An antibody Fv against the FAD-binding domain of cytochrome b5 reductase

The binder covers a patch of strands and adjoining loops, rich in proline, glycine and hydrophobic side chains, on the FAD-binding FR-type domain of NADH-cytochrome b5 reductase 1 from Lodderomyces elongisporus.

Target sequence: DKFQKFPLISKTQVSHNSAIYRFGLPNPTDTLNLPIGQHISIGTIIDGKEVVRSYTPISLGDQQGHFDLLIKTYENGNISRHVAEKQVGDFVEIRGPKGFFTYT

Starting Fv: VH: QVQLEQSGAEVKKPGSSVKVSCKASGPFFMYYAISWVRQAPGQGLEWMGRIIPYQDKANYAQKFQGRVTFTADKSTATSYMELRSLKSEDTAVYYCARGLNLKTNASIGVWGLGTTVTVSS VL: DIVMTQSPLSLPVIPGEPASISCRSSQSLGPLSPLELLDWYLQKPGQSPQLLIYLASNRFSGVPDRFSGSGSGTDFTLTISRVEAEDVGVYYCLQRHEDPPFTFGGGTKLEIK

In silico complex, binder last:
């Protein structure tokens, strides 16, 4: 339920405005623990206000060590532009539903 | 917060090899660059190279190319430096050090305490 | 390889007085963009090196404000406005240009007179 930071570890362009963003988990055997049909949220602060948008990962639920999001970048989309501006090695704030992966 | 724990001191004969370990605490081990730096007695710091575990990619200073191998074990969060064909001039303290962030050329900000390797006949 | 030349090799200082350490690279360490890929380290007697200044001029967390870094291109300076006894040790610059290898300067030993 709380935002956690996950590093962007790769970005694969799939169309002019869409890419697959791969995020690392803290340990190579970690899994995301996201139930089928559930989504995660990416958040940031824009002009002093929290902005949040939900995404469903495209990676398999038992994928170890990372998870993947397919994101289409919209000119007016605050979160999609925020993520598109990230470089490999940058951290992104992400949260999930109850029971979602957490680390300390 | 993150700590780098290095293996203990070693005494080696010329012509042999040494393998120094560096265990990192904390999450995301495989995404940080780990550098190896040595310091001979009374001398300055000498960058040996670095490894980026998730890429299985290492870069070596030309002086050590062909003699040193860096490896990493992602499951134990441990990196290794193996230096072969040891000579007396390889006597030094060997440090591992971690980048402050995940950039490949991040500033080196977290240092181990060093491992003394003595090469004597 | 980029050669880093430090001066002076030895720097005796009276406590309370300023100190200045120079580091010169054999080629430019940054593009016209805002990043100068030059860091400064202090190795106190018997200790591992510790980061003082990164990107030529940014103080690392916990570093006293009497330490400052300046310079660009090929010429860089570490300045200590008022030297204290705890500042004794060897200072190293490190270039970390995008293309390895990274290289240290030869070191400057700061001593109390």
């Amino acid at each position: 339920d709380k935002f956690q930071k996950f590093p962007l570890i790769s970005k694969t362009q799939v169309s002019h405005n869409s890419a697959i963003y791969r995020f690392g988990l803290p340990n190579p055997t970690d899994t995301l623990n996201l139930p089928i049909g559930q989504h995660i949220s990416i958040g940031t602060i824009i002009d002093g206000k929290e902005v949040v948008r939900s995404y469903t990962p495209i990676s398999l639920g038992d994928q170890q060590g990372h998870f993947d999001l397919l994101i289409k970048t919209y000119e007016n989309g605050n979160i999609s532009r925020h993520v598109a501006e990230k470089q490999v090695g940058d951290f992104v704030e992400i949260r999930g539903p109850k029971g979602f992966f957490t680390y300390t | 917060q993150v700590q780098l724990e290095q293996s203990g001191a070693e005494v080696k004969k010329p012509g042999s090899s040494v393998k120094v370990s560096c265990k990192a605490s904390g999450p995301f081990f495989m995404y940080y660059a780990i550098s190896w730096v040595r310091q001979a007695p009374g001398q300055g710091l000498e960058w040996m190279g670095r490894i980026i575990p998730y890429q299985d990619k290492a870069n070596y200073a030309q002086k050590f190319q062909g003699r040193v191998t860096f490896t990493a074990d992602k499951s134990t969060a441990t990196s290794y430096m193996e230096l072969r064909s040891l000579k007396s001039e390889d006597t030094a303290v060997y440090y591992c050090a971690r980048g402050l962030n995940l950039k490949t050329n991040a500033s080196i900000g977290v240092w181990g305490l060093g491992t003394t390797v003595t090469v004597s006949s | 390889d980029i050669v880093m030349t430090q001066s002076p090799l030895s720097l005796p200082v009276i406590p309370g007085e300023p100190a200045s350490i120079s580091c010169r690279s054999s080629q430019s360490l940054g593009p016209l963009s805002p990043l100068e890929l030059l860091d400064w380290y202090l190795q106190k007697p018997g200790q591992s090196p510790q980061l003082l200044i990164y990107l030529a001029s940014n103080r690392f967390s916990g570093v006293p404000d009497r330490f400052s870094g300046s310079g660009s291109g090929t010429d860089f300076t570490l300045t200590i406005s008022r030297v204290e006894a705890e500042d004794v040790g060897v200072y190293y610059c490190l270039q970390r240009h995008e293309d390895p290898p990274f290289t240290f300067g030869g070191g400057t030993k700061l001593e109390i007179k």

Numbering runs sequentially along each chain, and binder residues are called heavy or light. All structures and binding changes here are computed, and none is confirmed by measurement. Each trial is compared with the parent, the best design up to that point.

Trial 1 makes heavy Y31F and light L32S. Heavy Tyr31, in CDR-H1, rests against target Ile9 and Gly24 and hydrogen-bonds to the Gly65 backbone; light Leu32 has no steady contact. The pair is predicted to favor binding and becomes the parent. Heavy Phe31 keeps the nonpolar contacts without the hydrogen bond, and heavy framework Lys74 now reaches target Pro28. The ring seems to matter more than the hydroxyl, though light Ser32, still off the target, may contribute.

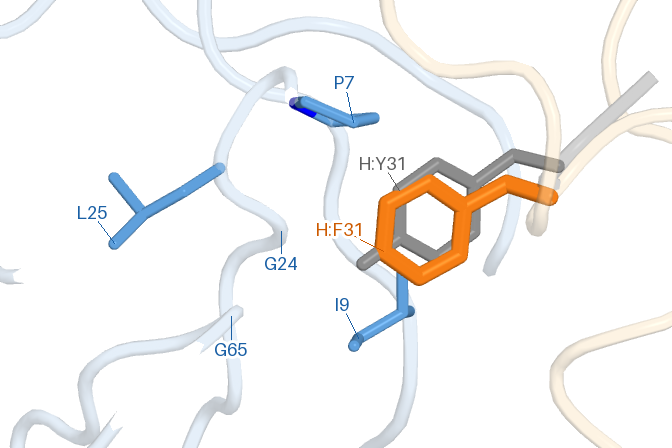
Heavy Y31F near target Ile9, Gly24 and Gly65, with the old side chain gray, the new one orange and target residues blue. Throughout, dashed lines are the polar contacts of just the one model drawn; some don't hold up in repeat predictions, and the text doesn't count them.

Trial 2 makes heavy Y54I, L102T and K103L. Heavy Tyr54, in CDR-H2, touches target Ile9. In CDR-H3, heavy Leu102 lies against target Pro7, Gly89 and Phe91, while heavy Lys103 grazes target Gln87, Val88 and Asp90. The variant shows a large loss in predicted affinity. It cannot be placed confidently, perhaps because threonine covers less hydrophobic surface and leucine cannot complement the aspartate's charge.

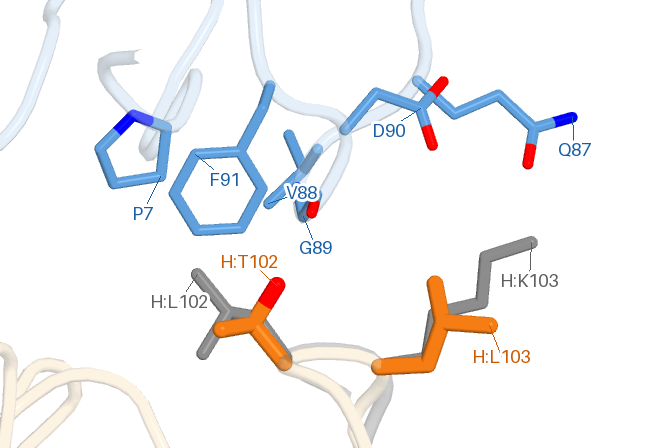
Heavy L102T and K103L, overlaid on the parent's pose, near target Pro7, Asp90 and Phe91.

Trial 3 makes heavy F28P, F29I and F31L. Heavy Phe28 nestles among target Pro7, Leu25, Pro26, Phe91 and Tyr103, with a backbone hydrogen bond to Pro26. Heavy Phe29 brushes that same proline, and heavy Phe31 covers target Ile9 and Gly24. The modelled interaction weakens greatly. No reliable pose emerges; proline lacks both an aromatic ring and a backbone NH, which may contribute.

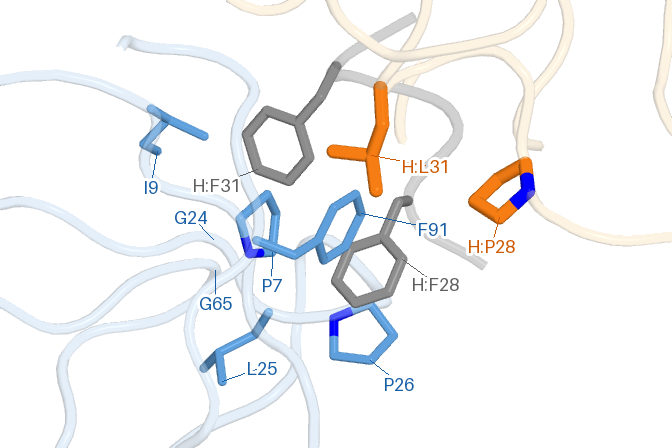
Heavy F28P and F31L, overlaid on the parent's pose, near target Ile9, Pro26 and Phe91.

Trial 4 combines heavy F28P, M30F and Y54K, altering the ring beside target Pro26, the methionine against target Pro28 and the tyrosine against target Ile9. The combination is predicted to strongly disfavor binding. Its placement is uncertain. Proline is again a suspect, as is a charge beside isoleucine.

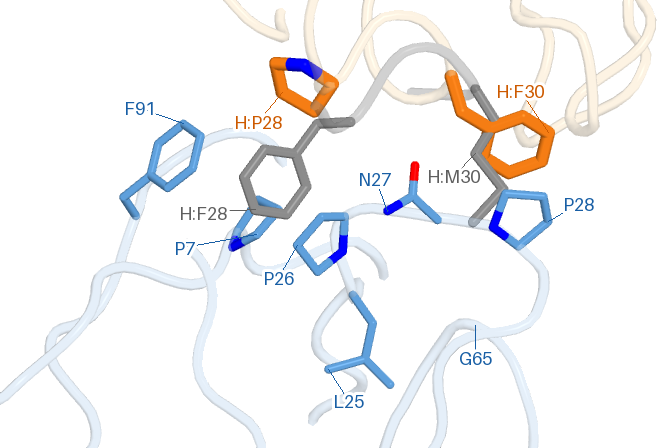
Heavy F28P and M30F, overlaid on the parent's pose, near target Pro26, Pro28 and Phe91.

Trial 5 makes heavy Y54F and L102N, at the tyrosine touching target Ile9 and the leucine touching target Pro7, Gly89 and Phe91. Computed affinity falls steeply, and no dependable pose remains. Polar asparagine probably suits that hydrophobic surface poorly, although the missing tyrosine hydroxyl could also matter.

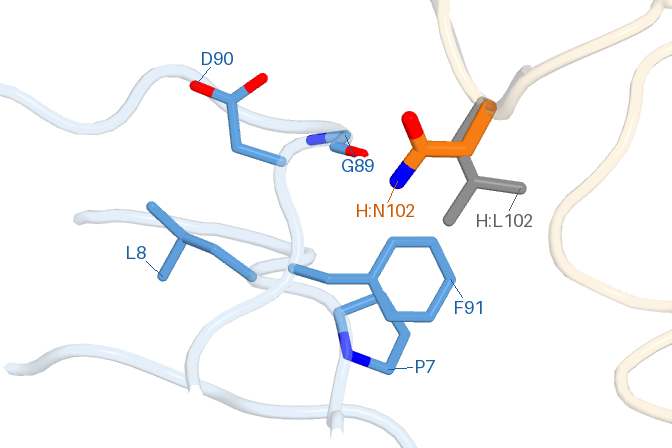
Heavy L102N, overlaid on the parent's pose, near target Pro7, Gly89 and Phe91.

Trial 6 makes heavy F28Y, F31M and Y54T. The first old ring sits between target Pro26 and Phe91, and the others flank target Ile9. The predicted interaction loses much of its strength, leaving the binding mode unresolved. The added hydroxyl may crowd its site, while Ile9 loses its aromatic partners.

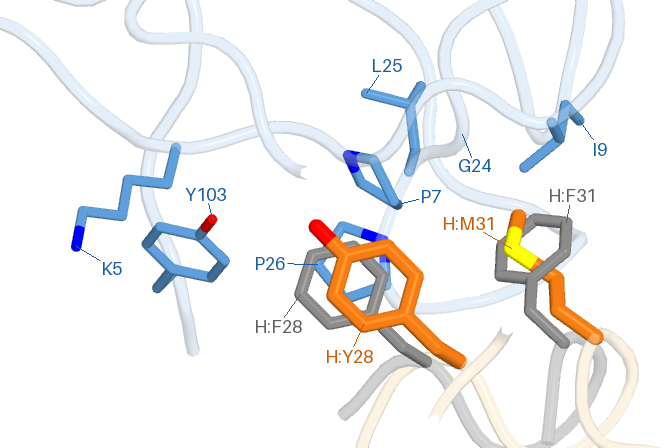
Heavy F28Y and F31M near target Pro7, Ile9, Pro26 and Tyr103.

Trial 7 makes light P31S in CDR-L1 and light H97F in CDR-L3, where neither old residue steadily touches the target. The pair is predicted to be roughly binding-neutral, so the parent stays. The new residues make no steady contact either, which probably explains the indifference.

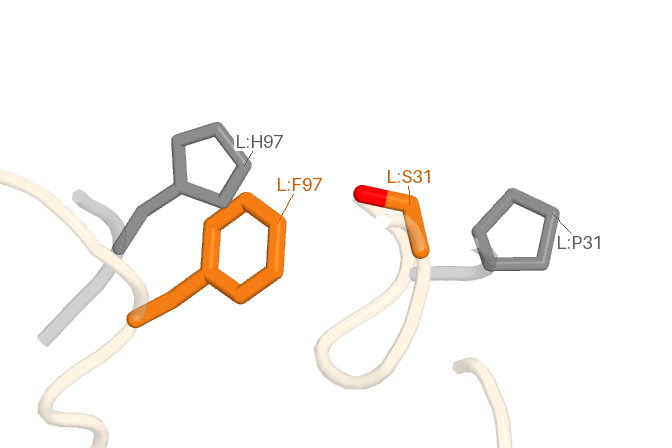
Light P31S and H97F, with no target residue close enough to draw.

Trial 8 makes light D99E and F102L, both CDR-L3 positions without a lasting target contact. Predicted affinity is essentially unchanged, and the parent is kept. These conservative replacements also stay off the interface.

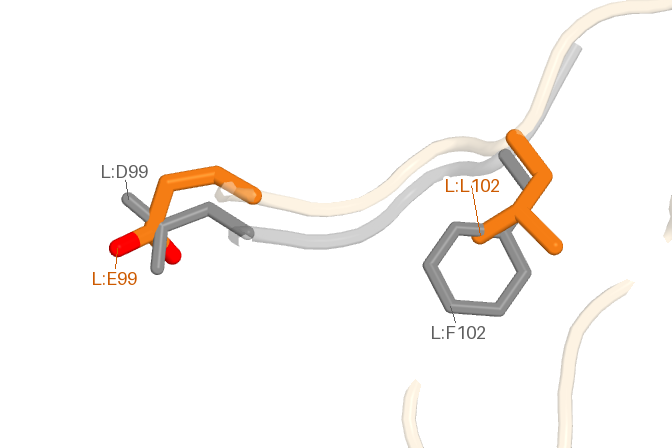
Light D99E and F102L, with no target residue in drawing range.

Trial 9 makes heavy F28Y, F31L and Y54I, revisiting the ring by target Pro26 and the rings around target Ile9. The modelled interaction is far weaker, with no trustworthy pose. Leucine and isoleucine preserve hydrophobicity, so shape may matter around Ile9, but heavy Tyr28 could equally be responsible.

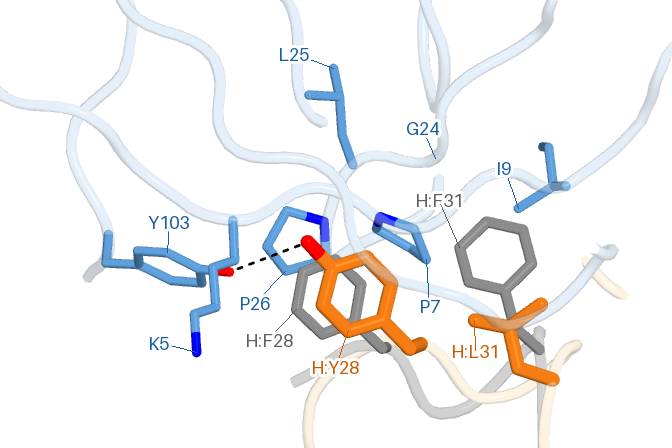
Heavy F28Y and F31L near target Pro7, Ile9, Pro26 and Tyr103.

Trial 10 makes heavy P53L and Q55D, on either side of heavy Tyr54, together with light R96A. None of the old residues has a steady target contact. The set is predicted to favor binding and becomes the parent. The new residues also lack steady contacts, but heavy Phe29 now leans against target Pro28. An indirect adjustment of the loops is plausible, though the contacts cannot show which mutation helps.

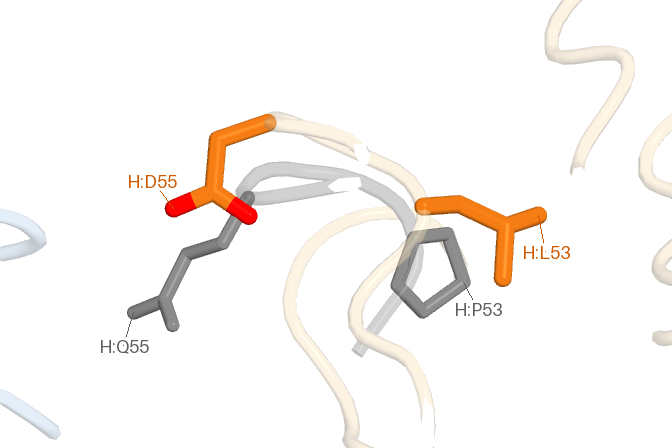
Heavy P53L and Q55D, with no target residue near enough to show.

Trial 11 makes heavy F28N, F29L and Y54W. Heavy Phe28 now touches target Gly24 as well as its earlier partners, heavy Phe29 meets target Pro28, and heavy Tyr54 meets target Ile9. The variant suffers a large predicted loss in affinity and finds no convincing pose. Small, polar asparagine seems a poor substitute for a ring surrounded by hydrophobic groups, and tryptophan may be too bulky.

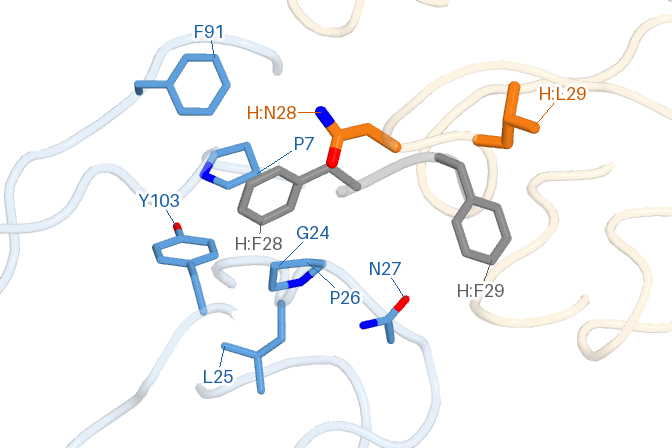
Heavy F28N and F29L near target Leu25, Pro26 and Phe91.

Trial 12 makes heavy P27T and L102Y. The proline lies against target Pro26, and the leucine against target Pro7, Gly89 and Phe91. The computed interaction weakens sharply, and its geometry is uncertain. Threonine may loosen CDR-H1, and tyrosine may not fit where leucine does.

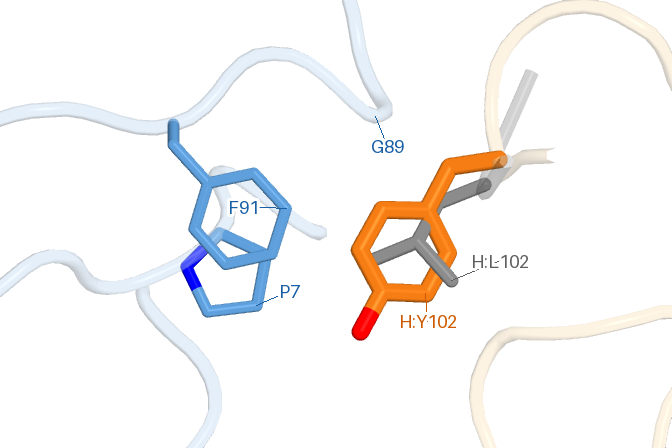
Heavy L102Y near target Pro7, Gly89 and Phe91.

Trial 13 makes heavy P27V, M30F and Y54F. The old residues touch, respectively, target Pro26, target Pro28 and Gly65, and target Ile9. The set is predicted to strongly disfavor binding. Heavy Val27 keeps its contact, heavy Phe30 adds target Asn27, and heavy Phe54 trades target Ile9 for His66. Meanwhile heavy Leu102 loses target Phe91, and heavy Lys103 loses a hydrogen bond to target Gln87. The binder seems to shift, gaining contacts at one edge at the expense of CDR-H3.

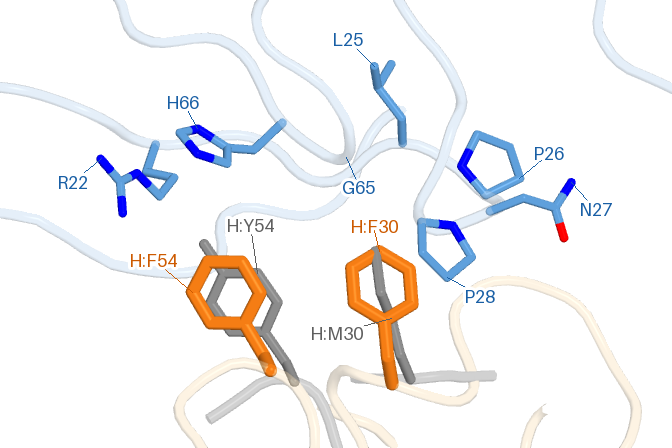
Heavy M30F and Y54F near target Asn27, Pro28, Gly65 and His66.

Trial 14 makes heavy F28V and F31D, replacing the rings against target Pro26 and Ile9, respectively. Predicted affinity drops heavily, and the complex cannot be modelled with confidence. Valine probably leaves space unfilled, while aspartate brings a charge to a nonpolar surface.

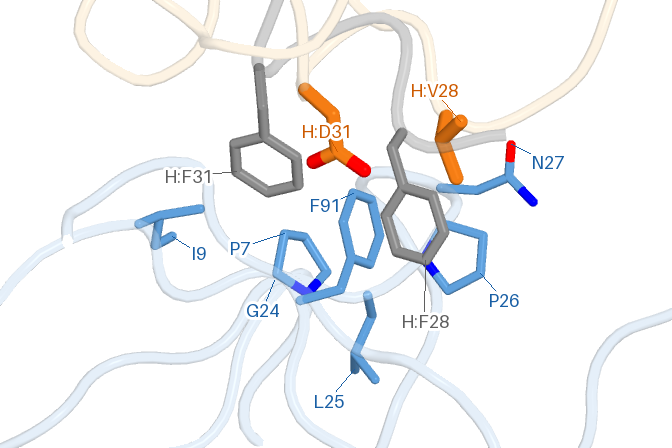
Heavy F28V and F31D, overlaid on the parent's pose, near target Ile9, Pro26 and Phe91.

Trial 15 makes heavy F28L, F31R and Y54F, again at the ring by target Pro26 and those flanking target Ile9. The modelled interaction loses a great deal of strength, and no clear pose survives. Leucine lacks a flat aromatic face, and arginine may be costly to bury.

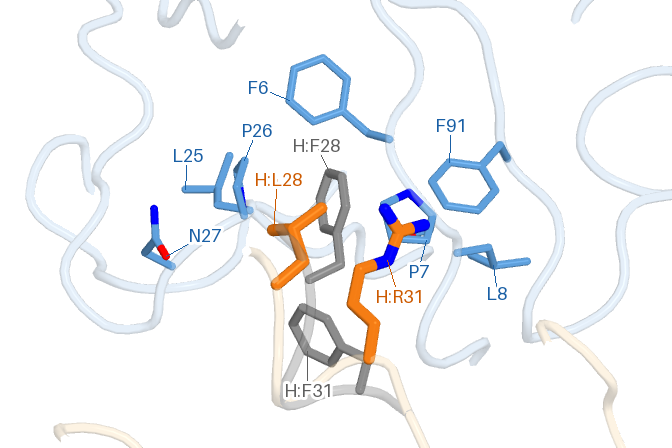
Heavy F31R and F28L, overlaid on the parent's pose, near target Pro7, Pro26 and Phe91.

Trial 16 makes heavy F31H and light L37R. The phenylalanine covers target Ile9 and Gly24; the leucine has no steady contact. The pair is predicted to strongly disfavor binding. Heavy His31 keeps target Ile9 but loses Gly24, and the hydrogen bond from heavy Lys103 to target Gln87 disappears. A smaller, more polar ring may cover this patch less well, though light Arg37 could act indirectly.

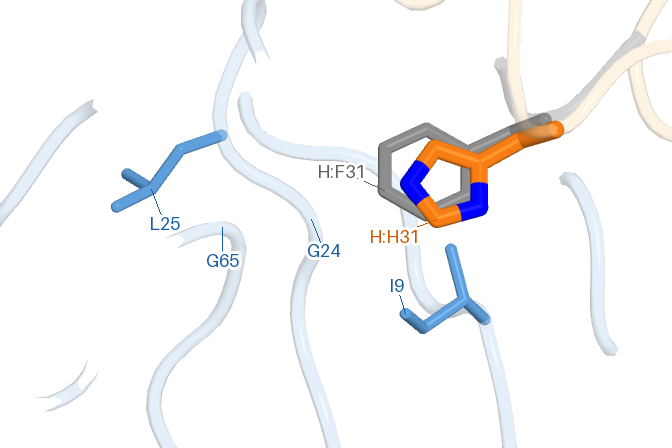
Heavy F31H near target Ile9, Gly24, Leu25 and Gly65.

Trial 17 makes heavy F29P and F31I, replacing rings against target Pro28 and against target Ile9 and Gly24. The variant shows a large computed loss in affinity and has no credible pose. Proline may distort CDR-H1, and branched isoleucine may not lie over glycine as a ring can.

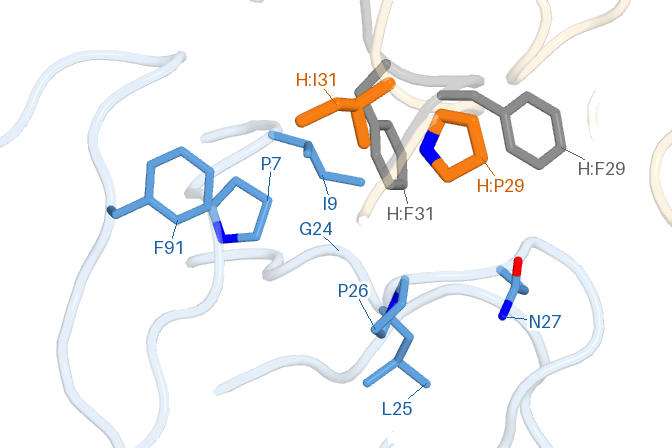
Heavy F31I and F29P near target Ile9, Gly24 and Pro26.

The best design comes from trial 10 and carries heavy Y31F, P53L and Q55D with light L32S and R96A. It has a confidently modelled interface and is predicted to bind far better than the start.

Final Fv: VH: QVQLEQSGAEVKKPGSSVKVSCKASGPFFMFYAISWVRQAPGQGLEWMGRIILYDDKANYAQKFQGRVTFTADKSTATSYMELRSLKSEDTAVYYCARGLNLKTNASIGVWGLGTTVTVSS VL: DIVMTQSPLSLPVIPGEPASISCRSSQSLGPSSPLELLDWYLQKPGQSPQLLIYLASNRFSGVPDRFSGSGSGTDFTLTISRVEAEDVGVYYCLQAHEDPPFTFGGGTKLEIK

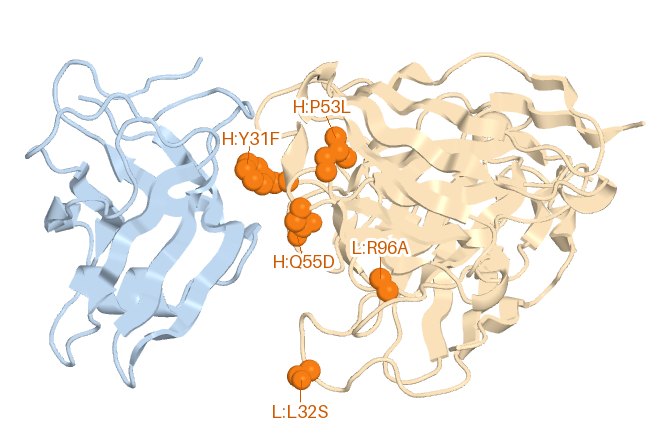
The final complex, with the target pale blue, the binder pale orange and side chains that differ from the start as orange spheres.

The predictions favor a largely hydrophobic interface carried by the heavy chain. At its center, heavy Phe28 sits among target Pro7, Gly24, Leu25, Pro26, Phe91 and Tyr103 and makes a backbone hydrogen bond to Pro26. Target Ile9 appears to want six-membered aromatic rings, supplied by heavy Phe31 and Tyr54. Heavy Pro27 meets target Pro26, while heavy Phe29, Met30 and Lys74 gather around target Pro28. In CDR-H3, the favored side chains are a medium-sized aliphatic one, heavy Leu102, over target Pro7, Gly89 and Phe91, and a positive one, heavy Lys103, which hydrogen-bonds to target Gln87 and forms a salt bridge with Asp90.

The predictions argue against replacing heavy Phe28, putting aliphatic or charged residues around target Ile9, adding prolines to CDR-H1, or making heavy position 102 polar or bulky. Because mutations always come in groups here, these preferences are inferences. The predicted gains come from preserving the hydrophobic contacts while making small changes to them or altering residues off the interface.